# Binding CheX: A Worked Example in Interface Design

The target is CheX, a protein from Rhodobacterales (the sequence may be one domain of it).

Target sequence: MMTITYKLPGHLDSAVAAPLASELTDRCGQPICIDAGEVTFVGTLPLQILVAARKQWAEDEQSFQIAPLSQAFVASVEGLGVSLQDINATDTGLAAGEGRA

Starting design, a minibinder: SKGEILKIAIRVGERVRAEVLAELKKLGPSSETWQKIFRIQLKWISIIAEAVKSGESPEEIEEEVEEEATEELEEVIEEAQ

Here is the predicted structure of the unmutated complex.
């Protein structure tokens, strides 16, 4: 199994929450690196999905990493009161699987 | 099963949202109210993950979480009125 890379769309609002959840569900069972580098906005529903995904991957004992991050992604997530560390979101340059081990 | 935490979280979220969020939109809740709602939903994601790990059935988890989340959100709605 190889680490899958999944690129987030730029605008993460309630309209994309269900497709995002479906895409992540389809990729369960293998290590993943989520690219948030072009994200311009994160709403509460997509953020909930990312939190649930992190817990799903932890239950599956598979690596879960969000990198790279845009400034807008960081601002949105922290503005909603979620720690980047809680979803293993790290600044650019971190290797998959190192952020929280 | 594949993606069980995600699937349960999505289903419960959709049902609870349908029951509660429409009522909150009619009231026009404050930023503080939305933050409380968001925190409750995050707590439920953690509870779902632990219940799946414990081997509880998806149907039991969904029923328990939906009931308890709805009660908590009703309290938030009462505070907003």
């Amino acid at each position: 199994m190889m680490t899958i890379t999944y690129k987030l769309p730029g605008h993460l609002d309630s309209a994309v929450a269900a497709p995002l959840a479906s895409e992540l569900t389809d990729r369960c069972g293998q290590p993943i690196c989520i690219d948030a580098g072009e994200v311009t906005f994160v709403g509460t529903l997509p953020l909930q999905i990312l939190v649930a995904a992190r817990k799903q991957w932890a239950e599956d004992e598979q690596s879960f990493q969000i990198a790279p991050l845009s400034q807008a992604f960081v601002a949105s997530v922290e503005g909603l009161g979620v720690s980047l560390q809680d979803i293993n979101a790290t600044d650019t340059g971190l290797a998959a699987g190192e952020g929280r081990a | 099963s594949k993606g069980e935490i995600l699937k349960i979280a999505i289903r419960v979220g959709e049902r609870v949202r349908a029951e509660v969020l429409a009522e909150l939109k009619k009231l026009g809740p404050s930023s503080e109210t939305w933050q409380k709602i968001f925190r409750i939903q995050l707590k439920w994601i953690s509870i779902i993950a632990e219940a799946v790990k414990s081997g509880e059935s998806p149907e039991e988890i969904e029923e328990e979480v939906e009931e308890e989340a709805t009660e908590e959100l009703e309290e938030v709605i009462e505070e907003a009125q």

All the structures below are computed models, and whether each change helped or hurt binding was likewise predicted by computation, not confirmed by measurement.

## The two helices along Gln56 and Glu59

The first design carried arginine in place of Glu4, isoleucine in place of Lys7, histidine in place of Arg17 and glutamate in place of Lys53. In the starting design, Glu4 on the binder's first helix used its backbone to hydrogen-bond the target's Gln56. Lys7 packed against the target's Thr25, Arg17 only brushed Leu45, and Lys53, on the second helix, lay against Glu59. For this variant, predicted affinity for the target was far lower than that of the running best, which stayed as it was. Arg4 kept the backbone bond, Ile7 stayed on Thr25, and His17 settled more firmly on Leu45. Glu53, however, now sat near the target's Glu59, and repulsion between the two negative charges may have contributed to the loss.

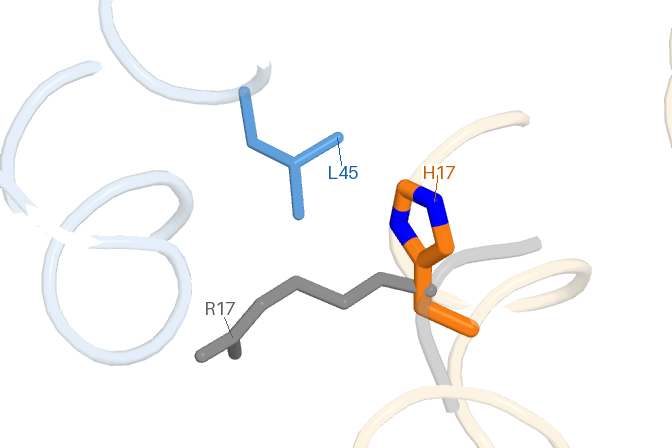
Histidine (orange) in place of Arg17 (gray), near the target's Leu45 (blue), with the old binder laid onto the new pose. Each close-up shows one of several predicted models, with close polar atoms joined by dashes; the text goes by what most predictions agree on, which may be fewer bonds.

The next design combined leucine in place of Gly3, threonine in place of Ile5, tyrosine in place of Arg39 and tryptophan in place of Ile45. Gly3, in the loop before the first helix, lightly touched the target's Thr25, Cys28 and Gln56. Ile5 bonded to Gln56 through its backbone and packed on Gln56 and Glu59. On the second helix, the side chain of Arg39 hydrogen-bonded the backbone of the target's Leu80 and Gly81, while Ile45 packed on Gln48, Val51, Ala52 and Lys55. Binding to the target under these substitutions was predicted to be severely impaired, and the running best was kept. The model could not place this variant reliably, so its new contacts are unknown. Tryptophan is much larger than isoleucine and may have been too bulky at position 45.

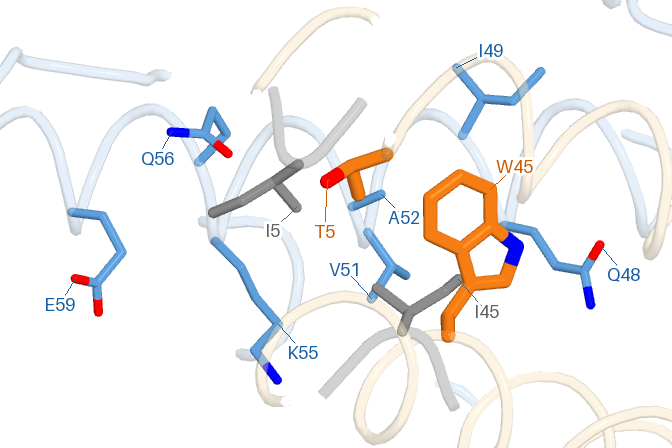
Tryptophan in place of Ile45 and threonine in place of Ile5, with the target's Gln48, Val51, Lys55, Gln56 and Glu59.

Another design held lysine in place of Glu4, valine in place of Gln41, aspartate in place of Ser46 and glutamate in place of Val52. Gln41 packed on the target's Gln48 and hydrogen-bonded it, and Ser46 hydrogen-bonded Lys55. Glu4 gave its backbone bond, and Val52 had no lasting contact with the target. With these substitutions logged, affinity for the target was predicted to be much worse, so nothing was carried forward. Asp46 did form a salt bridge with the target's Lys55, and Lys4 kept the backbone bond. Elsewhere, Leu6 lost its backbone bond to Gln56, and Lys7 lost its packing on Thr25. Val41 still packed on Gln48, but its side chain cannot hydrogen-bond, which may be part of the cost.

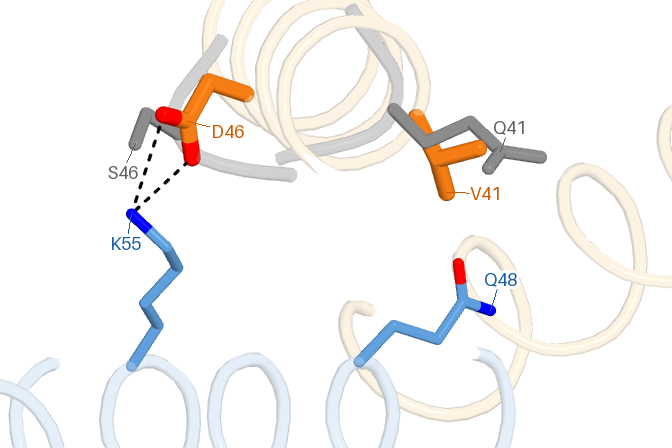
Valine in place of Gln41 and aspartate in place of Ser46, with the target's Gln48 and Lys55.

## Position 38, beside Thr44 and Leu80

The following design had leucine in place of Trp34, histidine in place of Phe38, valine in place of Ile45 and glycine in place of Ser46, all on the second helix. Phe38 packed on the target's Thr44, Leu47, Gln48, Leu80 and Val82. Trp34 made no steady contact with the target, while Ile45 and Ser46 had the roles already described. Predicted affinity for the target was lower than the running best's, and the running best stood. Val45 kept all the packing of Ile45. His38 held on to Thr44 and Leu80 only, although Ile10 on the first helix gained packing on Ala17, Ala18 and Leu45. Glycine has no side chain with which to replace serine's hydrogen bond to Lys55, a likely part of the loss.

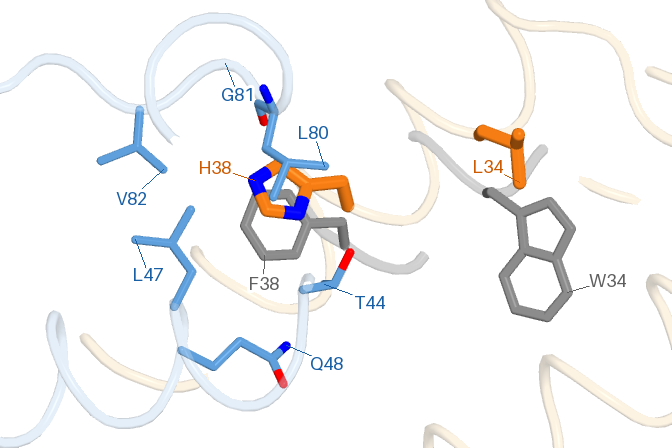
Histidine in place of Phe38 and leucine in place of Trp34, with the target's Thr44, Leu47, Gln48, Leu80 and Val82.

One design then carried a single substitution, histidine in place of Phe38, with that same packing at stake. Binding to the target under this substitution was predicted to be impaired, and Phe38 was retained. His38 again packed on Thr44 and Leu80, and its side chain hydrogen-bonded the backbone of Leu80. Ile10 made the same gains as before. Here the effect belongs to the one substitution. Histidine is smaller and more polar than phenylalanine, so the new hydrogen bond probably did not repay the lost packing.

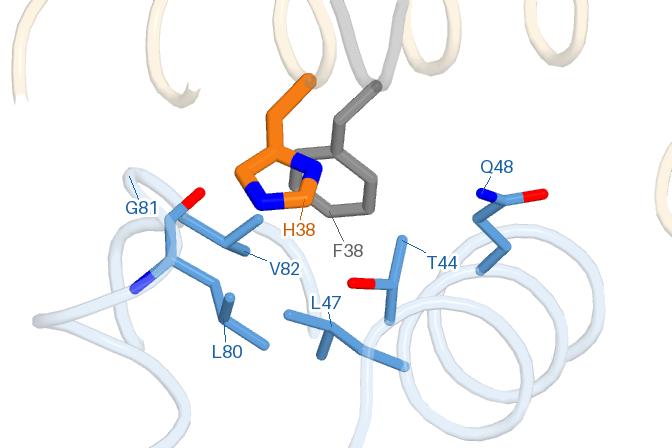
Histidine in place of Phe38, with the target's Thr44, Leu47, Gln48, Leu80 and Val82.

## The loop and the first helix

The next design brought together phenylalanine in place of Lys2, glutamine in place of Glu4, alanine in place of Ile5 and lysine in place of Gln41. Lys2, in the loop, packed on the target's Asp26 and Cys28, and its side chain hydrogen-bonded the backbone of Asp26. The others stood at Gln56, Glu59 and Gln48, as before. Affinity for the target was logged as much worse in the prediction, and the running best did not change. No trustworthy placement came out of the model, so the new contacts cannot be described. Phenylalanine has neither lysine's charge nor its hydrogen-bonding ability, which may have mattered beside the negatively charged Asp26.

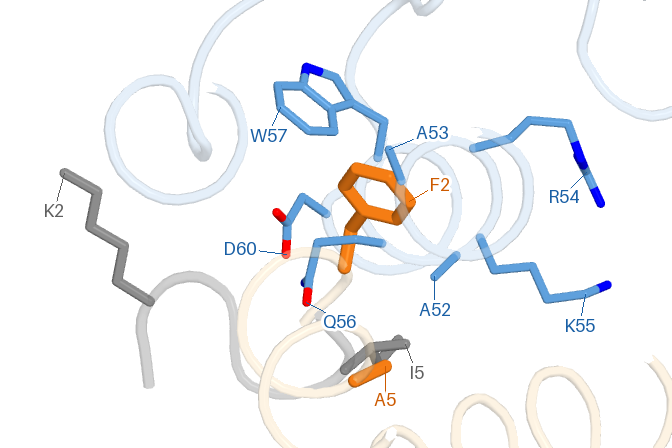
Phenylalanine in place of Lys2 and alanine in place of Ile5, near the target's Ala52, Lys55 and Gln56, with the variant laid onto the earlier design's pose.

A further design carried phenylalanine in place of Gly3, methionine in place of Lys7, methionine in place of Gln41 and glutamate in place of Lys53. The replaced residues had touched Thr25, Cys28 and Gln56 lightly (Gly3), packed on Thr25 (Lys7), bonded to Gln48 (Gln41) and packed on Glu59 (Lys53). The variant's predicted affinity for the target fell far below that of the running best, which was kept. Its pose was too uncertain to read contacts from. Glutamate at position 53 would again set a negative charge against the target's Glu59, one plausible contributor among the four.

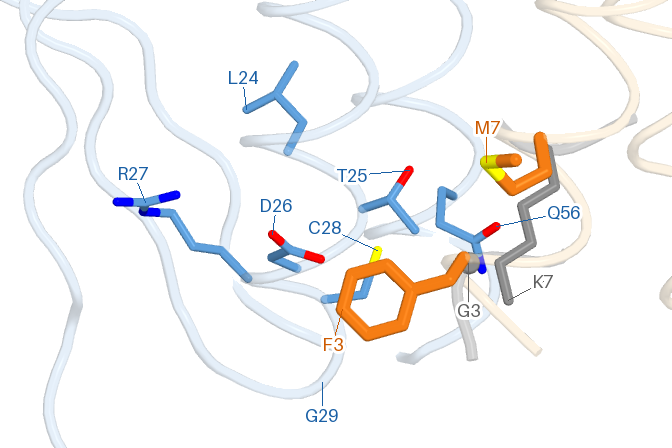
Phenylalanine in place of Gly3 and methionine in place of Lys7, near the target's Thr25, Cys28 and Gln56, with the variant laid onto the earlier design's pose.

Next came aspartate in place of Leu6, arginine in place of Lys7, phenylalanine in place of Leu42 and valine in place of Ile45. Leu6 packed on the target's Leu24, Ala52, Ala53 and Gln56, and its backbone also bonded to Gln56. Leu42, on the second helix, packed on Val51. Binding to the target under this set was predicted to be greatly impaired, and the set was dropped. The model again gave no dependable placement. Aspartate would put a negative charge among the greasy side chains around Leu6, a likely source of trouble.

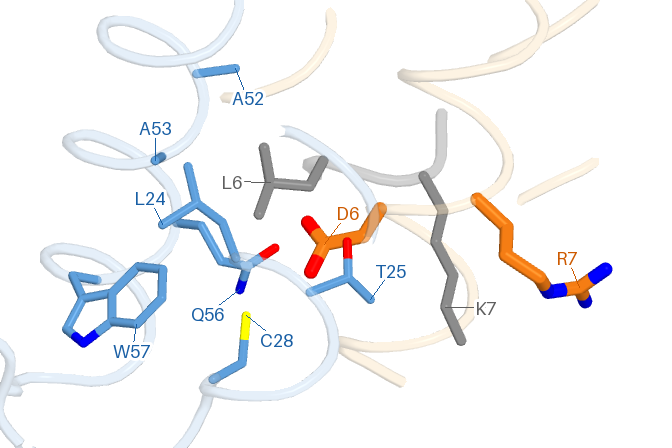
Aspartate in place of Leu6 and arginine in place of Lys7, near the target's Leu24, Thr25, Ala52, Ala53 and Gln56, with the variant laid onto the earlier design's pose.

Another design joined arginine in place of Lys2, phenylalanine in place of Leu6, isoleucine in place of Phe38 and arginine in place of Gln41. The residues removed were the loop lysine at Asp26, the leucine at Leu24 and the alanines, the aromatic ring at Leu80, and the partner of Gln48. Affinity for the target was predicted to be much worse, and the running best was unchanged. Where the new side chains lie could not be settled. Phenylalanine is bulkier than leucine and may have fitted poorly at position 6.

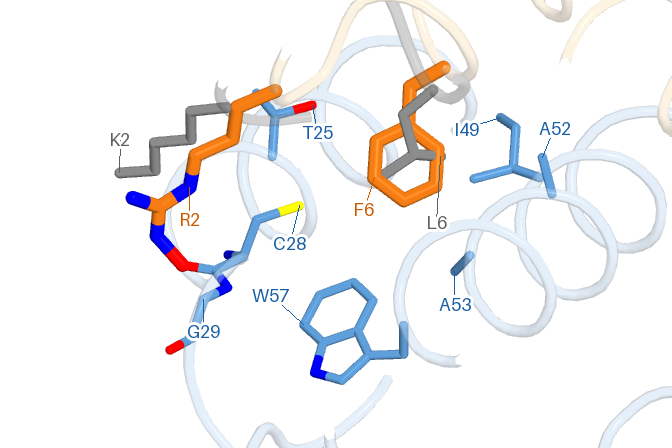
Phenylalanine in place of Leu6 and arginine in place of Lys2, with the target's Thr25, Cys28, Ala52, Ala53 and Trp57.

The design after that had arginine in place of Lys2, alanine in place of Gly3, arginine in place of Leu6 and methionine in place of Leu42. It therefore altered the loop at Asp26 and Cys28, the packing on Leu24, and the packing on Val51. Its predicted affinity for the target was far lower than that of the running best, which remained in place. This pose, too, was unreliable. Arg6 would bring a positive charge to a largely greasy surface, which may have been costly.

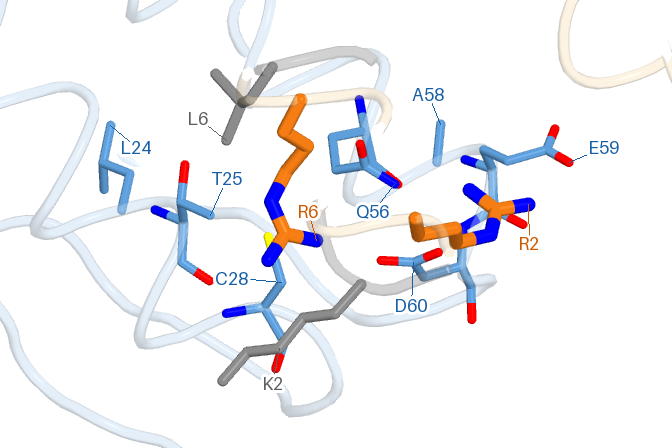
Arginine in place of both Leu6 and Lys2, near the target's Leu24, Thr25, Cys28 and Gln56, with the variant laid onto the earlier design's pose.

## Position 41, against Gln48

A single substitution followed, leucine in place of Gln41, the residue that packed on the target's Gln48 and hydrogen-bonded it. Binding to the target under this substitution was predicted to be severely impaired, and Gln41 stayed. Leu41 still packed on Gln48. Its side chain cannot hydrogen-bond, so the lost bond is the likeliest reason.

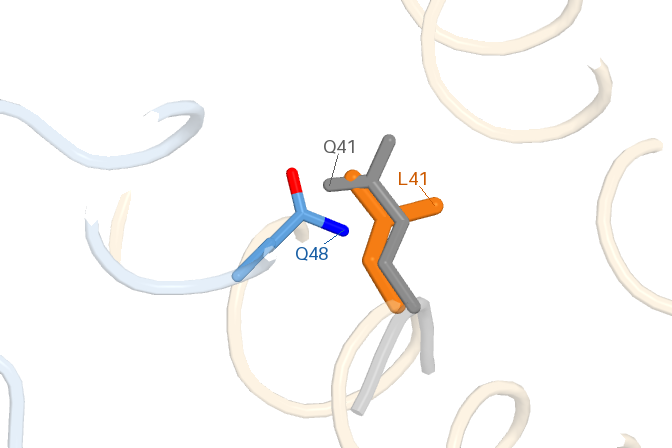
Leucine in place of Gln41, with the target's Gln48.

## The second helix and its surroundings

The next design combined valine in place of Glu14, histidine in place of Phe38, valine in place of Ile45 and isoleucine in place of Leu73. Glu14, on the first helix, and Leu73, on the third, had no steady contact with the target. Phe38 and Ile45 packed as described earlier. Affinity for the target was predicted to be improved, and all four substitutions were carried forward into a new running best. Val14 merely grazed the target's Leu45, and Ile73 touched nothing on the target. His38 kept Thr44 and Leu80, and Val45 kept Val51, Ala52 and Lys55. Ile10 gained packing on Ala17 and Ala18, and Leu42 on Val82. Histidine alone had been predicted to hurt, so the gain depends on its companions, but these contacts do not show which one.

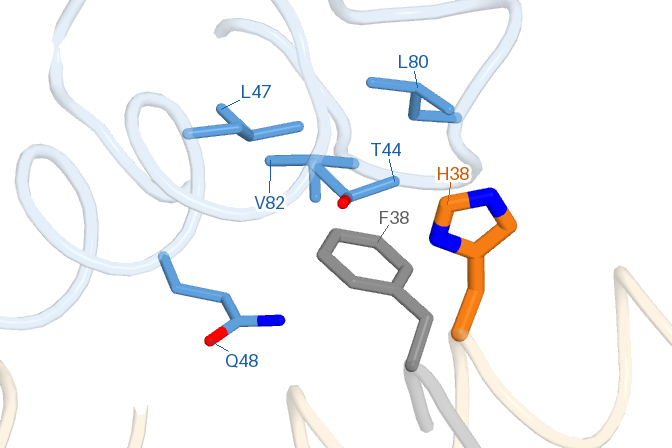
Histidine in place of Phe38, with the target's Thr44, Leu47, Gln48, Leu80 and Val82.

On this new background, a design carried glutamine in place of Lys7, methionine in place of Ile10, alanine in place of Leu42 and lysine in place of Val45. Ile10 packed on the target's Ala17, Ala18, Ala21 and Ile49, Leu42 on Val51 and Val82, Val45 on Val51, Ala52 and Lys55, and Lys7 on Thr25. The variant's predicted affinity for the target was far lower than the running best's, and it was set aside. Met10 kept every contact of Ile10, and Lys45 even added Gln48. Gln7 only grazed Thr25. Ala42 hardly reached Val51, and its small side chain probably cost packing there.

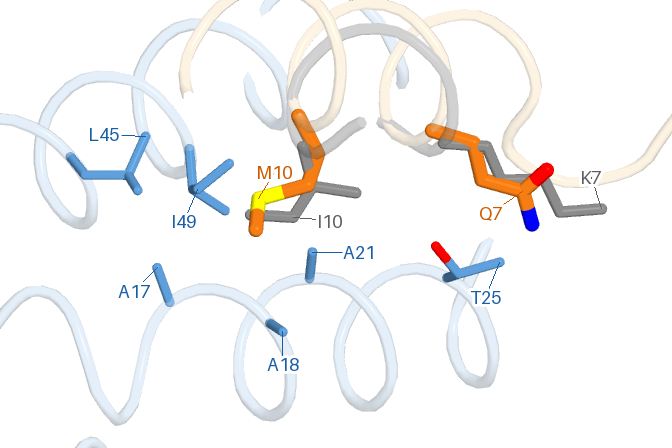
Methionine in place of Ile10 and glutamine in place of Lys7, with the target's Ala17, Ala18, Ala21, Thr25 and Ile49.

The next design had one substitution, methionine in place of Gln35, a second-helix residue with no steady contact with the target. Binding to the target under this substitution was predicted to be improved, and Met35 was carried forward. It packed on the target's Leu80. Methionine's greasy side chain suits a leucine better than glutamine's polar one, which probably explains the gain.

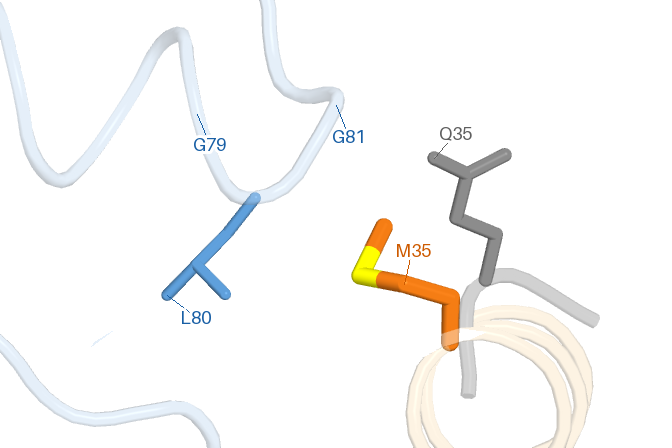
Methionine in place of Gln35, with the target's Gly79, Leu80 and Gly81.

## Both helices and the loop

A design then combined serine in place of Ala9, phenylalanine in place of Ile10, asparagine in place of Gln41 and threonine in place of Val45. Ala9 lightly touched the target's Ile49 and Ala52. Gln41 now packed on Gln48 without hydrogen-bonding it, and Ile10 and Val45 packed as before. Affinity for the target was predicted to be maintained, about level with the running best, which was kept. Phe10 held all of Ile10's contacts, and Asn41 stayed on Gln48. Thr45 kept only Ala52, and His38 lost its hydrogen bond to Gln48. The contacts do not explain why these losses cost so little.

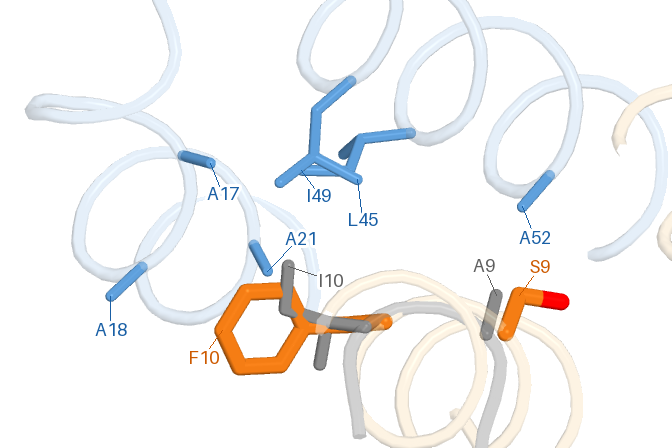
Phenylalanine in place of Ile10 and serine in place of Ala9, with the target's Ala17, Ala18, Ala21, Ile49 and Ala52.

Another design held tyrosine in place of Gly3, threonine in place of Glu4, glutamate in place of Gln41 and lysine in place of Ser46. These positions faced Cys28, Gln56, Gln48 and Lys55 on the target. Predicted affinity for the target was lower than the running best's, and the substitutions were not kept. Tyr3 packed on Cys28 and Gly29, Thr4 kept the backbone bond, and Glu41 hydrogen-bonded Gln48. But Lys2 lost its hydrogen bond to Asp26, and Lys46 only brushed Lys55. Repulsion between those two positive charges may have added to the loss.

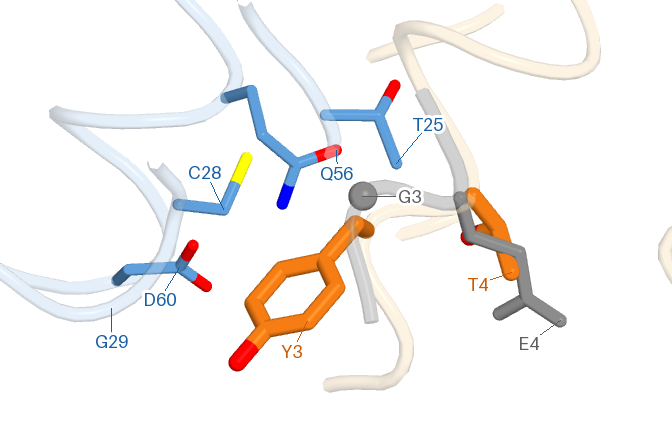
Tyrosine in place of Gly3 and threonine in place of Glu4, with the target's Thr25, Cys28, Gly29 and Gln56.

Leucine in place of Gln41 then appeared again as a single substitution, now on the current running best, where Gln41 only packed on the target's Gln48. Binding to the target was predicted to be preserved, at about the same level, and Gln41 was kept. Leu41 packed on Gln48 as well. This time there was no hydrogen bond from Gln41 to lose, which probably explains the difference from the earlier result.

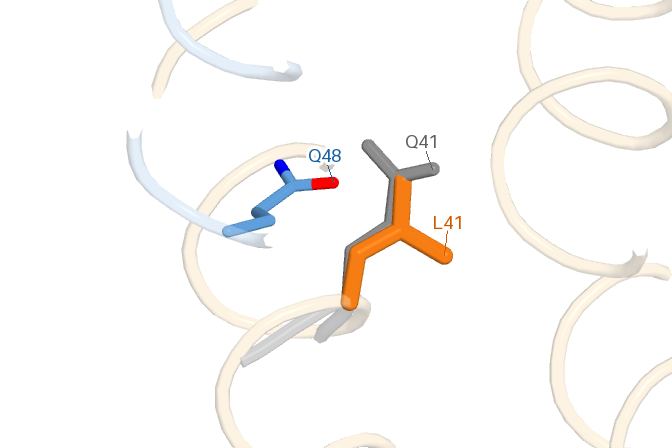
Leucine in place of Gln41 on the later background, with the target's Gln48.

A design with tyrosine in place of Gly3, methionine in place of Ala9, leucine in place of Arg17 and lysine in place of Gln41 came next. Gly3, Ala9 and Arg17 had made only light contacts, Arg17 with the target's Ser14, while Gln41 packed on Gln48. Affinity for the target was predicted to be much worse, and the running best was left unchanged. The model gave no reliable pose. Methionine is far larger than alanine and may have crowded position 9.

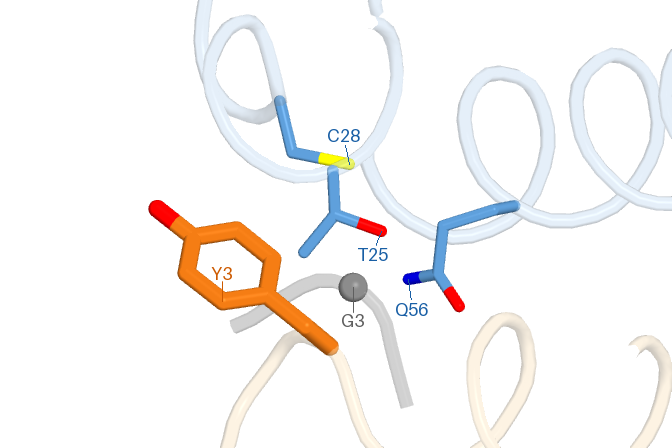
Tyrosine in place of Gly3, with the target's Thr25, Cys28 and Gln56.

The best design overall was therefore the one that added Met35 to Val14, His38, Val45 and Ile73. Its predicted affinity was far higher than the starting design's.

Final design: SKGEILKIAIRVGVRVRAEVLAELKKLGPSSETWMKIHRIQLKWVSIIAEAVKSGESPEEIEEEVEEEATEEIEEVIEEAQ

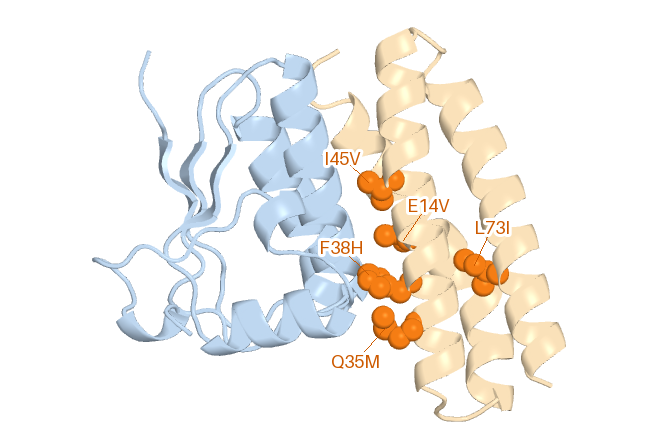
The whole final complex, with the target in pale blue, the binder in pale orange and the side chains that differ from the start as orange spheres.

## What CheX wants from a binder

The predictions favor greasy side chains at the centre of both helices. On the first, Ile5 and Leu6 serve the surface around Ala52, Ala53 and Gln56, and Ile10 serves the alanines and Ile49. Every replacement at positions 5 and 6 came in a design predicted far worse, though always in company; at position 10, phenylalanine was tolerated. On the second helix, Leu42 and a modest side chain such as valine at position 45 suit Val51 and its neighbours. Methionine at position 35, tested alone, gained Leu80.

Polar positions depend more on context. Gln41 mattered while it hydrogen-bonded Gln48, and leucine served equally well once it did not. Histidine at position 38 was predicted to hurt alone, yet it belongs to the best combination. Ser46 suits Lys55, and Lys53 suits Glu59. In the loop, Lys2 suits Asp26, and Gly3 is best left small.

The predictions advise against charge at position 6, glutamate at position 53 and lysine at position 46. Most of these warnings come from designs with several substitutions, so they are leads to test singly, not settled rules.